Side-chain swaps in a minibinder against a cupin protein

The binder covered an arginine-rich strand of its target, a cupin domain-containing protein from Gammaproteobacteria, along with the adjoining loop and part of a helix near the N-terminus. All structures and outcomes here were computed, and none was checked by experiment.

Target sequence: MKSLFWRFLAKLLARPSVADWIIKRAQRTPYDHLAIADGSRIIRLPHDTALWPGDSWYMRRWWFLRFGRLQIRVHHILLADIGRDMHDHPWQFRTFILRGGYLEAREQAGGVRRRMRLPGTTAAMHRGEFHRIAKVAPDGAWTLFVTWGQRQGWGFKSPAGAVIPHEEYGA

Starting 84-residue minibinder: DKTAQVDVVYSDDKVTVTTLADGKKKVYSKSLDDASEDDDDDLELEFELPLPDPKSGGTKTYTLIVPVPSTPEDTSFNFTLDLQ

Predicted structure:
Amino acid sequence: MKSLFWRFLAKLLARPSVADWIIKRAQRTPYDHLAIADGSRIIRLPHDTALWPGDSWYMRRWWFLRFGRLQIRVHHILLADIGRDMHDHPWQFRTFILRGGYLEAREQAGGVRRRMRLPGTTAAMHRGEFHRIAKVAPDGAWTLFVTWGQRQGWGFKSPAGAVIPHEEYGA
Amino acid sequence: DKTAQVDVVYSDDKVTVTTLADGKKKVYSKSLDDASEDDDDDLELEFELPLPDPKSGGTKTYTLIVPVPSTPEDTSFNFTLDLQ
Repeated sequence: MKSLFWRFLAKLLARPSVADWIIKRAQRTPYDHLAIADGSRIIRLPHDTALWPGDSWYMRRWWFLRFGRLQIRVHHILLADIGRDMHDHPWQFRTFILRGGYLEAREQAGGVRRRMRLPGTTAAMHRGEFHRIAKVAPDGAWTLFVTWGQRQGWGFKSPAGAVIPHEEYGA
Repeated sequence: DKTAQVDVVYSDDKVTVTTLADGKKKVYSKSLDDASEDDDDDLELEFELPLPDPKSGGTKTYTLIVPVPSTPEDTSFNFTLDLQ
């Protein structure tokens, strides 16, 4: 199964020296970060923005590699979801947990299932599933986020109707 | 709003989950050999944790799924679980 390859790669990427190198390398190439404004709104800001008092970084983002349709990002997830569902777009996304971790909640038949996402694990993003981050480790969760194909970045897009825009999501 | 403190401890041959809720401490252990594959083909252990149910005043089972590393190390994690 392909899962043996992904599991092996996930363990390799979570080795402290490898994870640290990936994170440090990616930090040379930052791009816009996601912040929580007014306690609930997710907004996209330039990575070097000085936040207003009371605002917090939700997710910091860096490029690691861009090679044709293969795009690899490093994410530093800092906060749990704040009572609104995040939409996953399940097209060829795969995440690897490098450091820290988070508790993911998923609603299914039979109730809510809670899954620990810890260093050395990986997950493919599945179509139509609703996930939320219920808790984040004290120093956040560092992840390698891999996409292949036309849809780029995580679940928010600017085209009308395809993504929850900043104004509609938090308003 | 009720909470439970959850500690997850990895050792050489098992995972131990300890819950503390309403002053009551409970301990659950599972061998790493009991791990199963999930949809993403990761090895994992599933714990069913009876914890207080604020709505009914009784207990409710909370499902906690923990991954199993291929090379287990002594590690621990703790977090607060919001009970509903």

The binder's sixth strand paired with the target's backbone at R114 and M116. Each round changed the template, meaning the best design so far, and was compared with it. All swaps were made in the binder.

Round 1 tried P67→Y, where the sixth-strand proline had rested against the target's M116, L118 and T121. The variant underperformed badly in silico, and no reliable binding pose emerged. The site probably suited a compact ring and had no room for tyrosine.

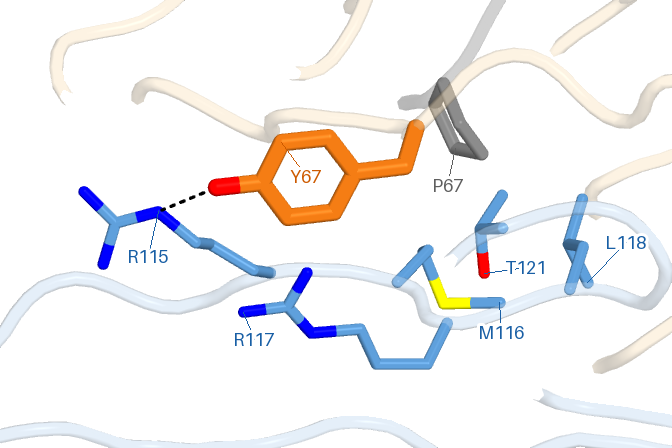
P67→Y near the target's M116, L118 and T121, with the old side chain gray, the new one orange and target residues blue. In every panel, a dashed line is a polar contact in that particular model; the text counts only contacts that most of the models share.

In round 2, E46→D shortened a fifth-strand side chain that formed a salt bridge with the target's R113. The prediction was about level, and the template stayed. Aspartate made no lasting contact, suggesting that this bridge contributed little.

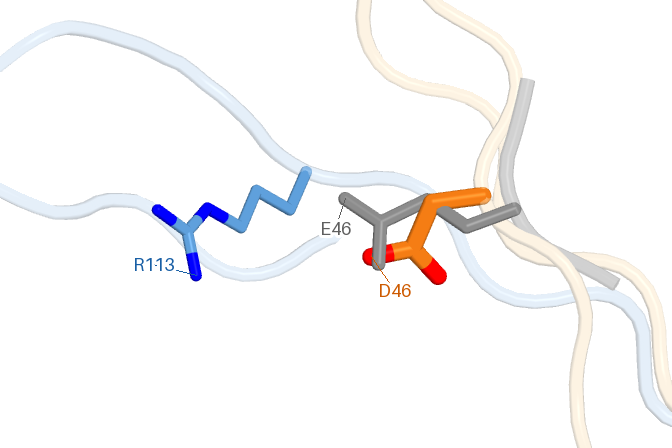
E46→D beside the target's R113.

Round 3 made the swap D41→V on the same strand. The aspartate had touched and hydrogen-bonded to the target's S3, with a backbone hydrogen bond to R7. Performance in silico hardly moved, so the swap was dropped. Valine kept the backbone bond and lay against S3 and W6, so the acid appeared dispensable.

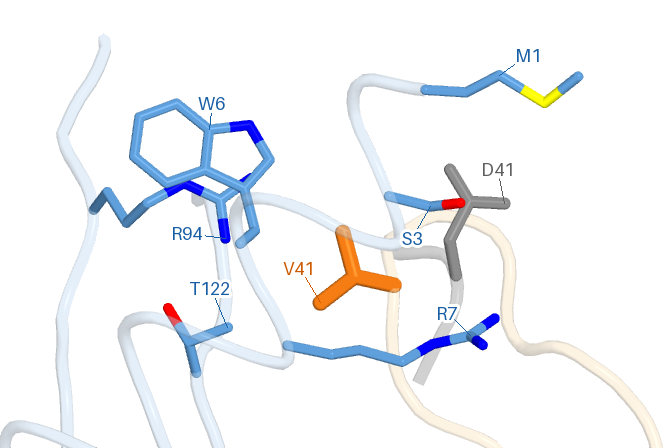
D41→V with the target's S3, W6 and R7 among the surrounding residues.

F77→Y, in round 4, added a hydroxyl to a seventh-strand ring lying on the target's M116 and L118. This design outperformed the template in silico and replaced it. Tyrosine covered the same residues, so the contacts did not explain the gain, though a polar tip may suit the edge of a hydrophobic patch.

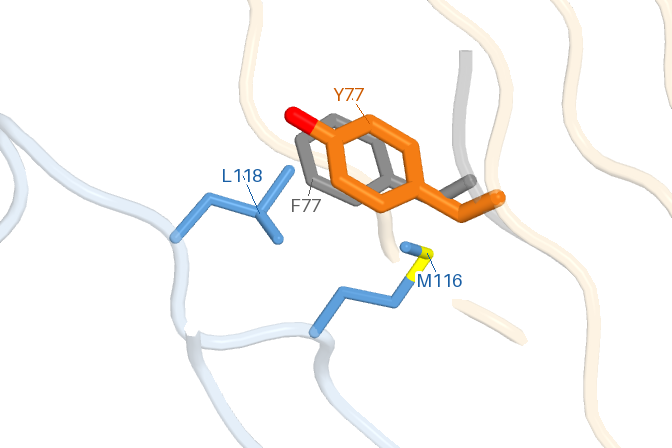
F77→Y against the target's M116 and L118.

Round 5 tested D41→G, removing the side chain that touched the target's S3. It came out ahead in the prediction and was carried forward. Glycine retained the backbone bond to R7, while the binder's D42 gained a salt bridge with the target's K11. Since valine had made no difference, the benefit probably came from glycine's flexibility or small size rather than from losing the charge.

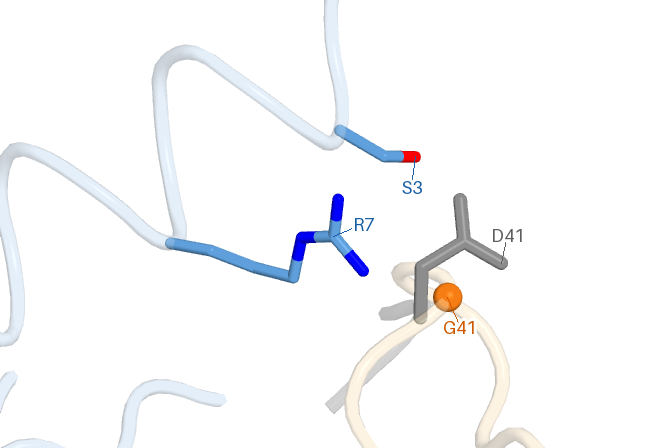
D41→G near the target's S3 and R7.

Round 6 combined L32→K, D42→N and T61→I. The loop residue L32 and the sixth-strand T61 had no stable target contacts, whereas D42 touched R7 and paired with K11. The combination outperformed the template in silico and took its place. K32 and I61 made no steady contact either, but N42 lay against the target's T121 and hydrogen-bonded to the backbone of T122. The binder's D40 also settled onto T122 and A123, bonding to the backbone of A124. This new foothold may explain the gain, but no single swap could be credited.

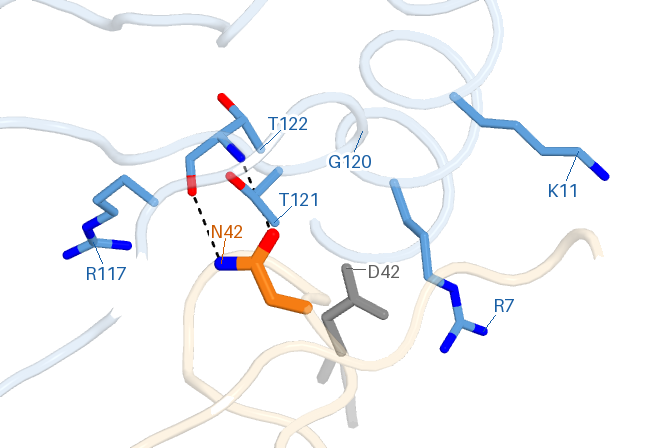
D42→N amid target residues including R7, K11, T121 and T122.

In round 7, V8→E replaced a first-strand valine that sat on the target's M116. The design fell far behind in the prediction and yielded no dependable pose. Placing a charge against methionine, where water is hard to reach, was the likely cost.

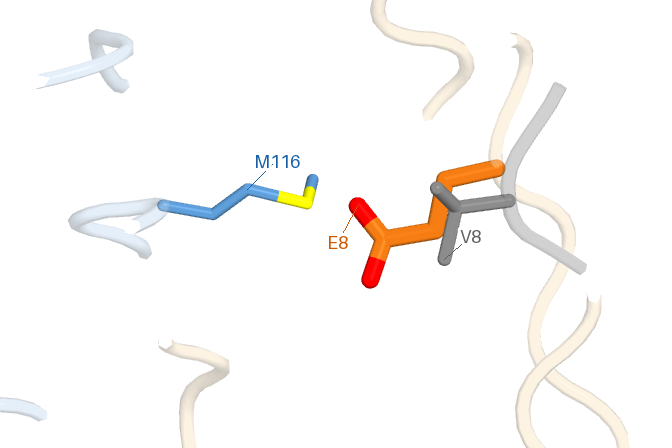
V8→E near the target's M116, with the variant overlaid on the earlier pose.

Round 8 tried S70→A at a loop serine touching the target's K11. The two designs were roughly tied in silico, and serine stayed. Alanine only grazed K11, and the binder's I65 lost contact with R113. Neither change seemed to matter much.

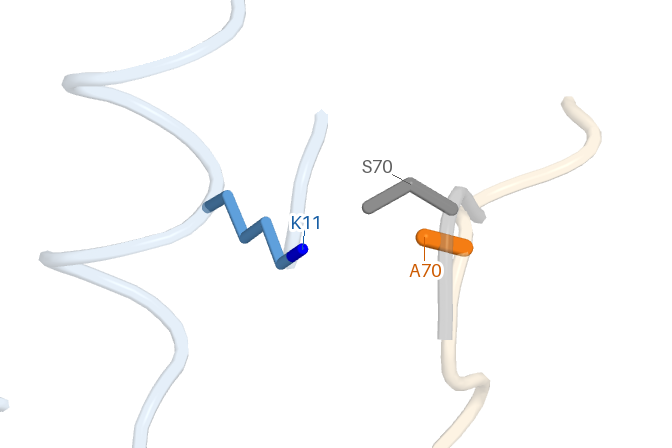
S70→A beside the target's K11.

Round 9 brought together E37→D, G41→D and I65→T. In the template, the fourth-strand E37 hydrogen-bonded to the target's S3, G41 brushed S3 and R7, and I65 lay on R113 and R115 while pairing with the backbone of R114 and M116. The variant underperformed in silico and was set aside. D37 and D41 formed salt bridges with R7 and R94, respectively, and T65 kept the backbone pairing but lost R113. The binder's D40 gave up R94 and T122 and turned to R117. The new bridges apparently did not make up for the losses, though the swap responsible was unclear.

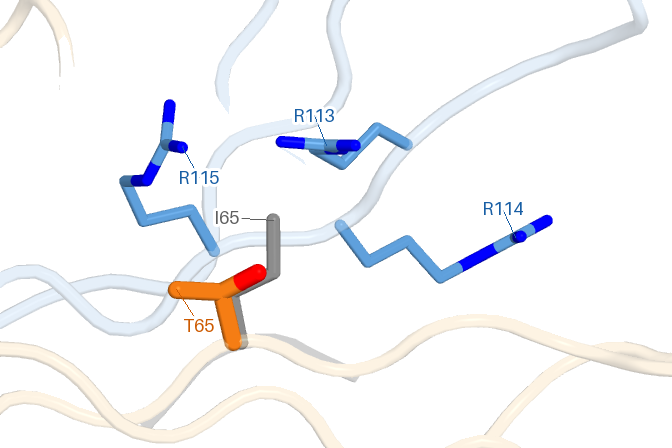
I65→T beside the target's R113, R114 and R115.

E37→P, in round 10, changed the glutamate bonded to the target's S3. It came out far behind in the prediction. Proline made no steady contact and the binder shifted, pulling V8 off the target's M116 and bringing K60 close to the like-charged R114. Proline lacks an amide hydrogen and restricts the backbone, so distortion of the strand may have mattered more than the lost bond.

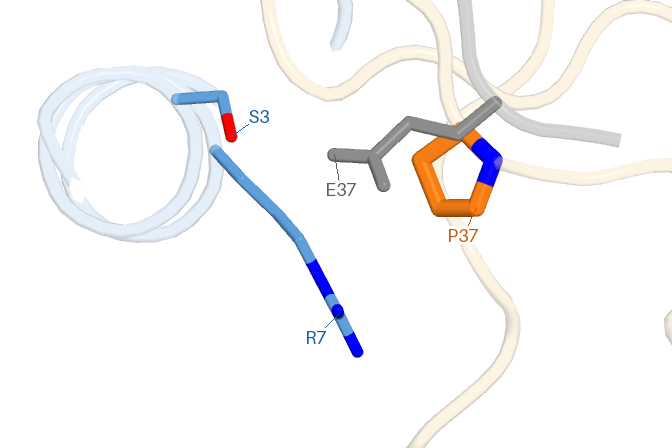
E37→P near the target's S3 and R7.

Round 11 grouped L43→K, E73→D and D74→G. The fifth-strand L43 had only skimmed the target's R7, and the other two sat in a loop without stable target contacts. The prediction was essentially unchanged, and none was kept. K43 placed a positive charge near R7, the swapped loop residues still made no steady contact, and S70 left K11. These positions appeared peripheral.

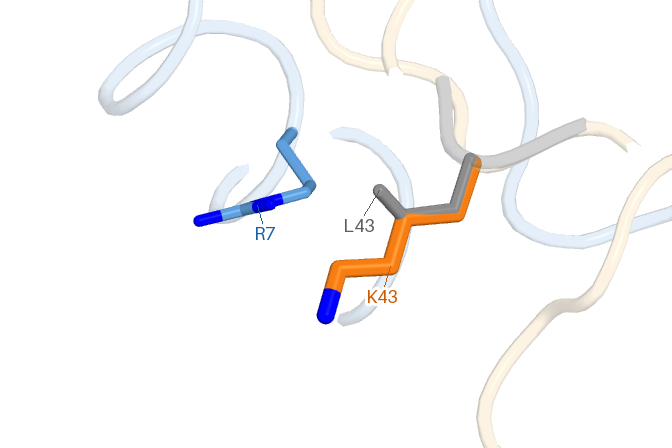
L43→K near the target's R7.

Round 12 tested T75→K at a seventh-strand position with no lasting hold on the target. It performed about as well as the template in silico and was not adopted. Lysine found no partner either, and a new contact between the binder's L43 and the target's R7 brought no evident benefit.

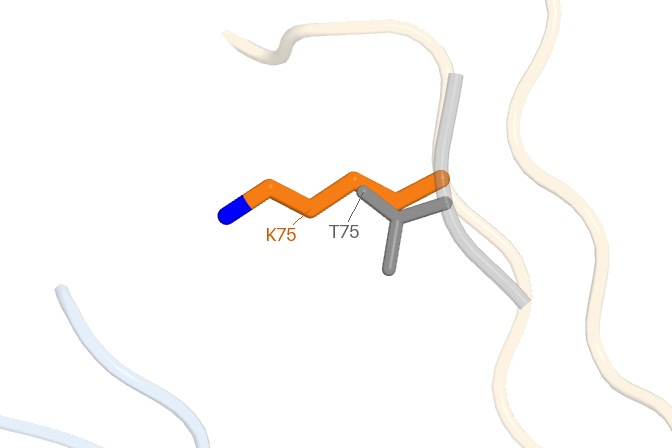
T75→K, with no target residue close enough to be drawn.

Round 13 joined G41→D, N42→D and D82→E. G41 had lightly touched the target's S3 and R7, N42 had held T121 and T122, and the seventh-strand D82 had formed a salt bridge with K135. The result lagged far behind in the prediction. In a shifted pose, D41 had no steady partner, D42 paired with R115, and E82 made a backbone hydrogen bond to R114. The binder's D40 lost R94, T122 and A123. Losing that foothold was a plausible cause, but the swaps' effects could not be separated.

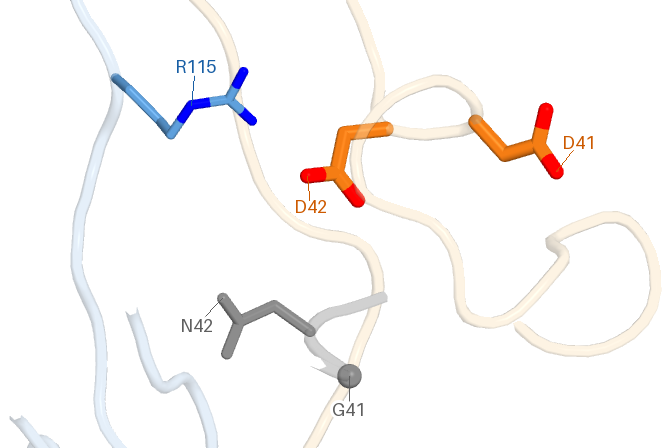
N42→D and G41→D with the target's R115, the old binder overlaid on the new pose.

In round 14, L43→K was tried alone, again replacing the leucine that grazed the target's R7. It came out neither ahead nor behind in the prediction, and leucine remained. Lysine again sat near the arginine, where water may have softened the repulsion.

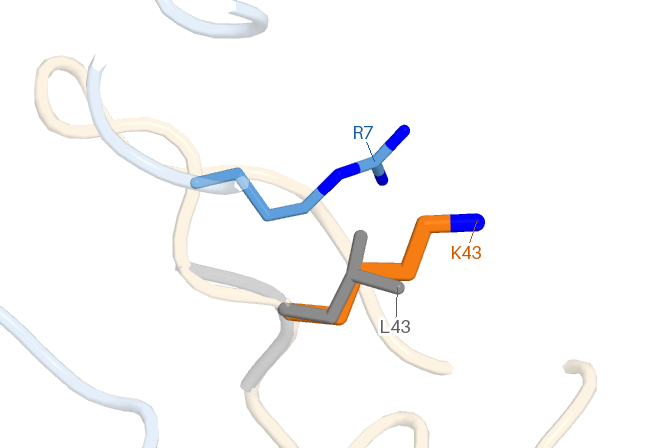
L43→K as a single swap beside the target's R7.

Round 15 combined L43→F, E44→Y and L81→G. L43 had brushed the target's R7, its neighbor E44 had lain along R115 in a salt bridge, and the seventh-strand L81 had rested on R114. The design underperformed in silico and was discarded. F43 leaned on R7, but Y44 scarcely reached R115, G81 lost its contact, and the binder's T80 lost its backbone bond to K135. New contacts with the target's V112 and a bridge from D38 to R115 seemingly could not compensate, although no one swap could be blamed.

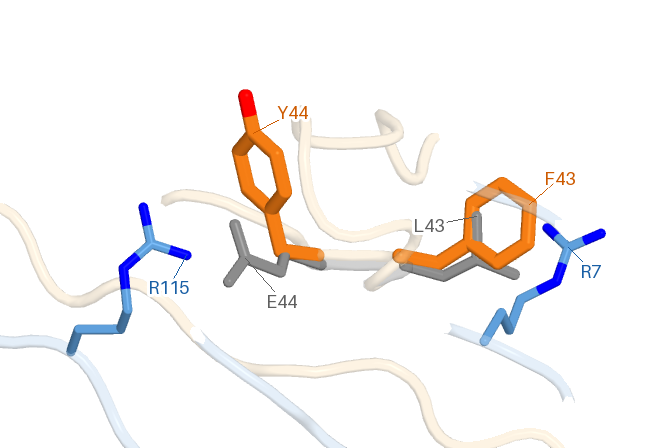
E44→Y and L43→F near the target's R115 and R7.

Round 16 tried V8→F, enlarging the valine on the target's M116. It came out behind in the prediction. Phenylalanine still touched M116, but the binder's V66 no longer did, suggesting crowding. Together with the glutamate result, this pointed to a need for a small nonpolar side chain.

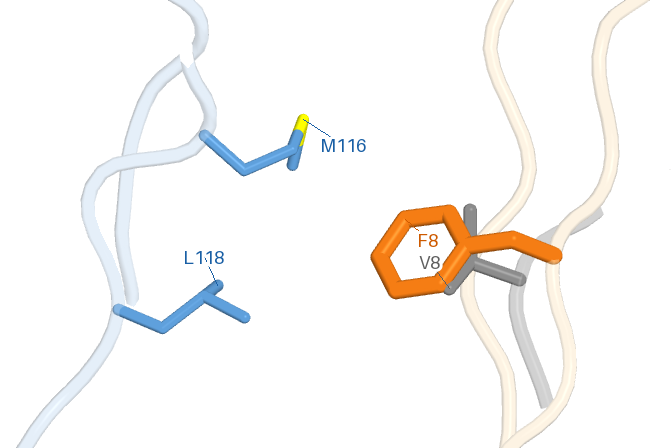
V8→F beside the target's M116 and L118.

The best design overall came from round 6. It carried L32→K, D41→G, D42→N, T61→I and F77→Y, and it far outperformed the starting design in silico, with a confidently predicted interface.

Final sequence: DKTAQVDVVYSDDKVTVTTLADGKKKVYSKSKDDASEDDDGNLELEFELPLPDPKSGGTKIYTLIVPVPSTPEDTSYNFTLDLQ

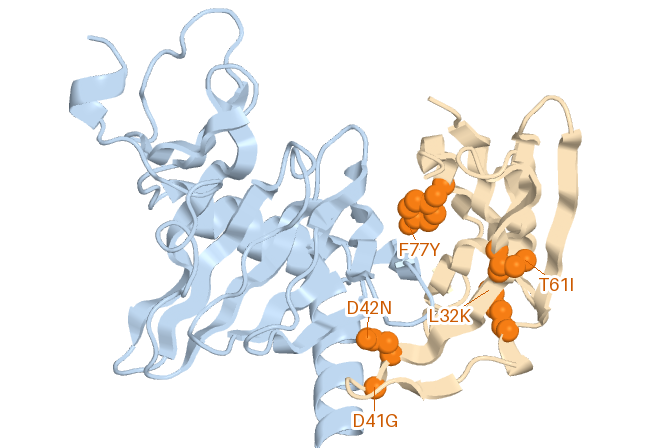
The final complex, with the target pale blue, the binder pale orange and side chains that differ from the start as orange spheres.

For this target, the predictions favor a binder that pairs its backbone with R114 and M116, here through T63 and I65, and fits closely around the hydrophobic M116 and L118. That meant a small nonpolar residue at binder position 8, proline at 67 and tyrosine at 77, supported by Y10, L64, V66 and F79. They also favor glycine at 41, and the best model had N42 and D40 holding the target's T121 to A124 stretch. Acidic D40, E44, E46 and D82 met the target's R94, R115, R113 and K135, although the E46 bridge seemed expendable and new bridges did not ensure better predicted binding. Binder positions 43, 70 and 73 to 75 tolerated the swaps tried. The predictions argue against charge or bulk at 8, a large ring at 67, proline at 37, and combinations that pull D40 from its foothold or strip the contacts of E44 and L81.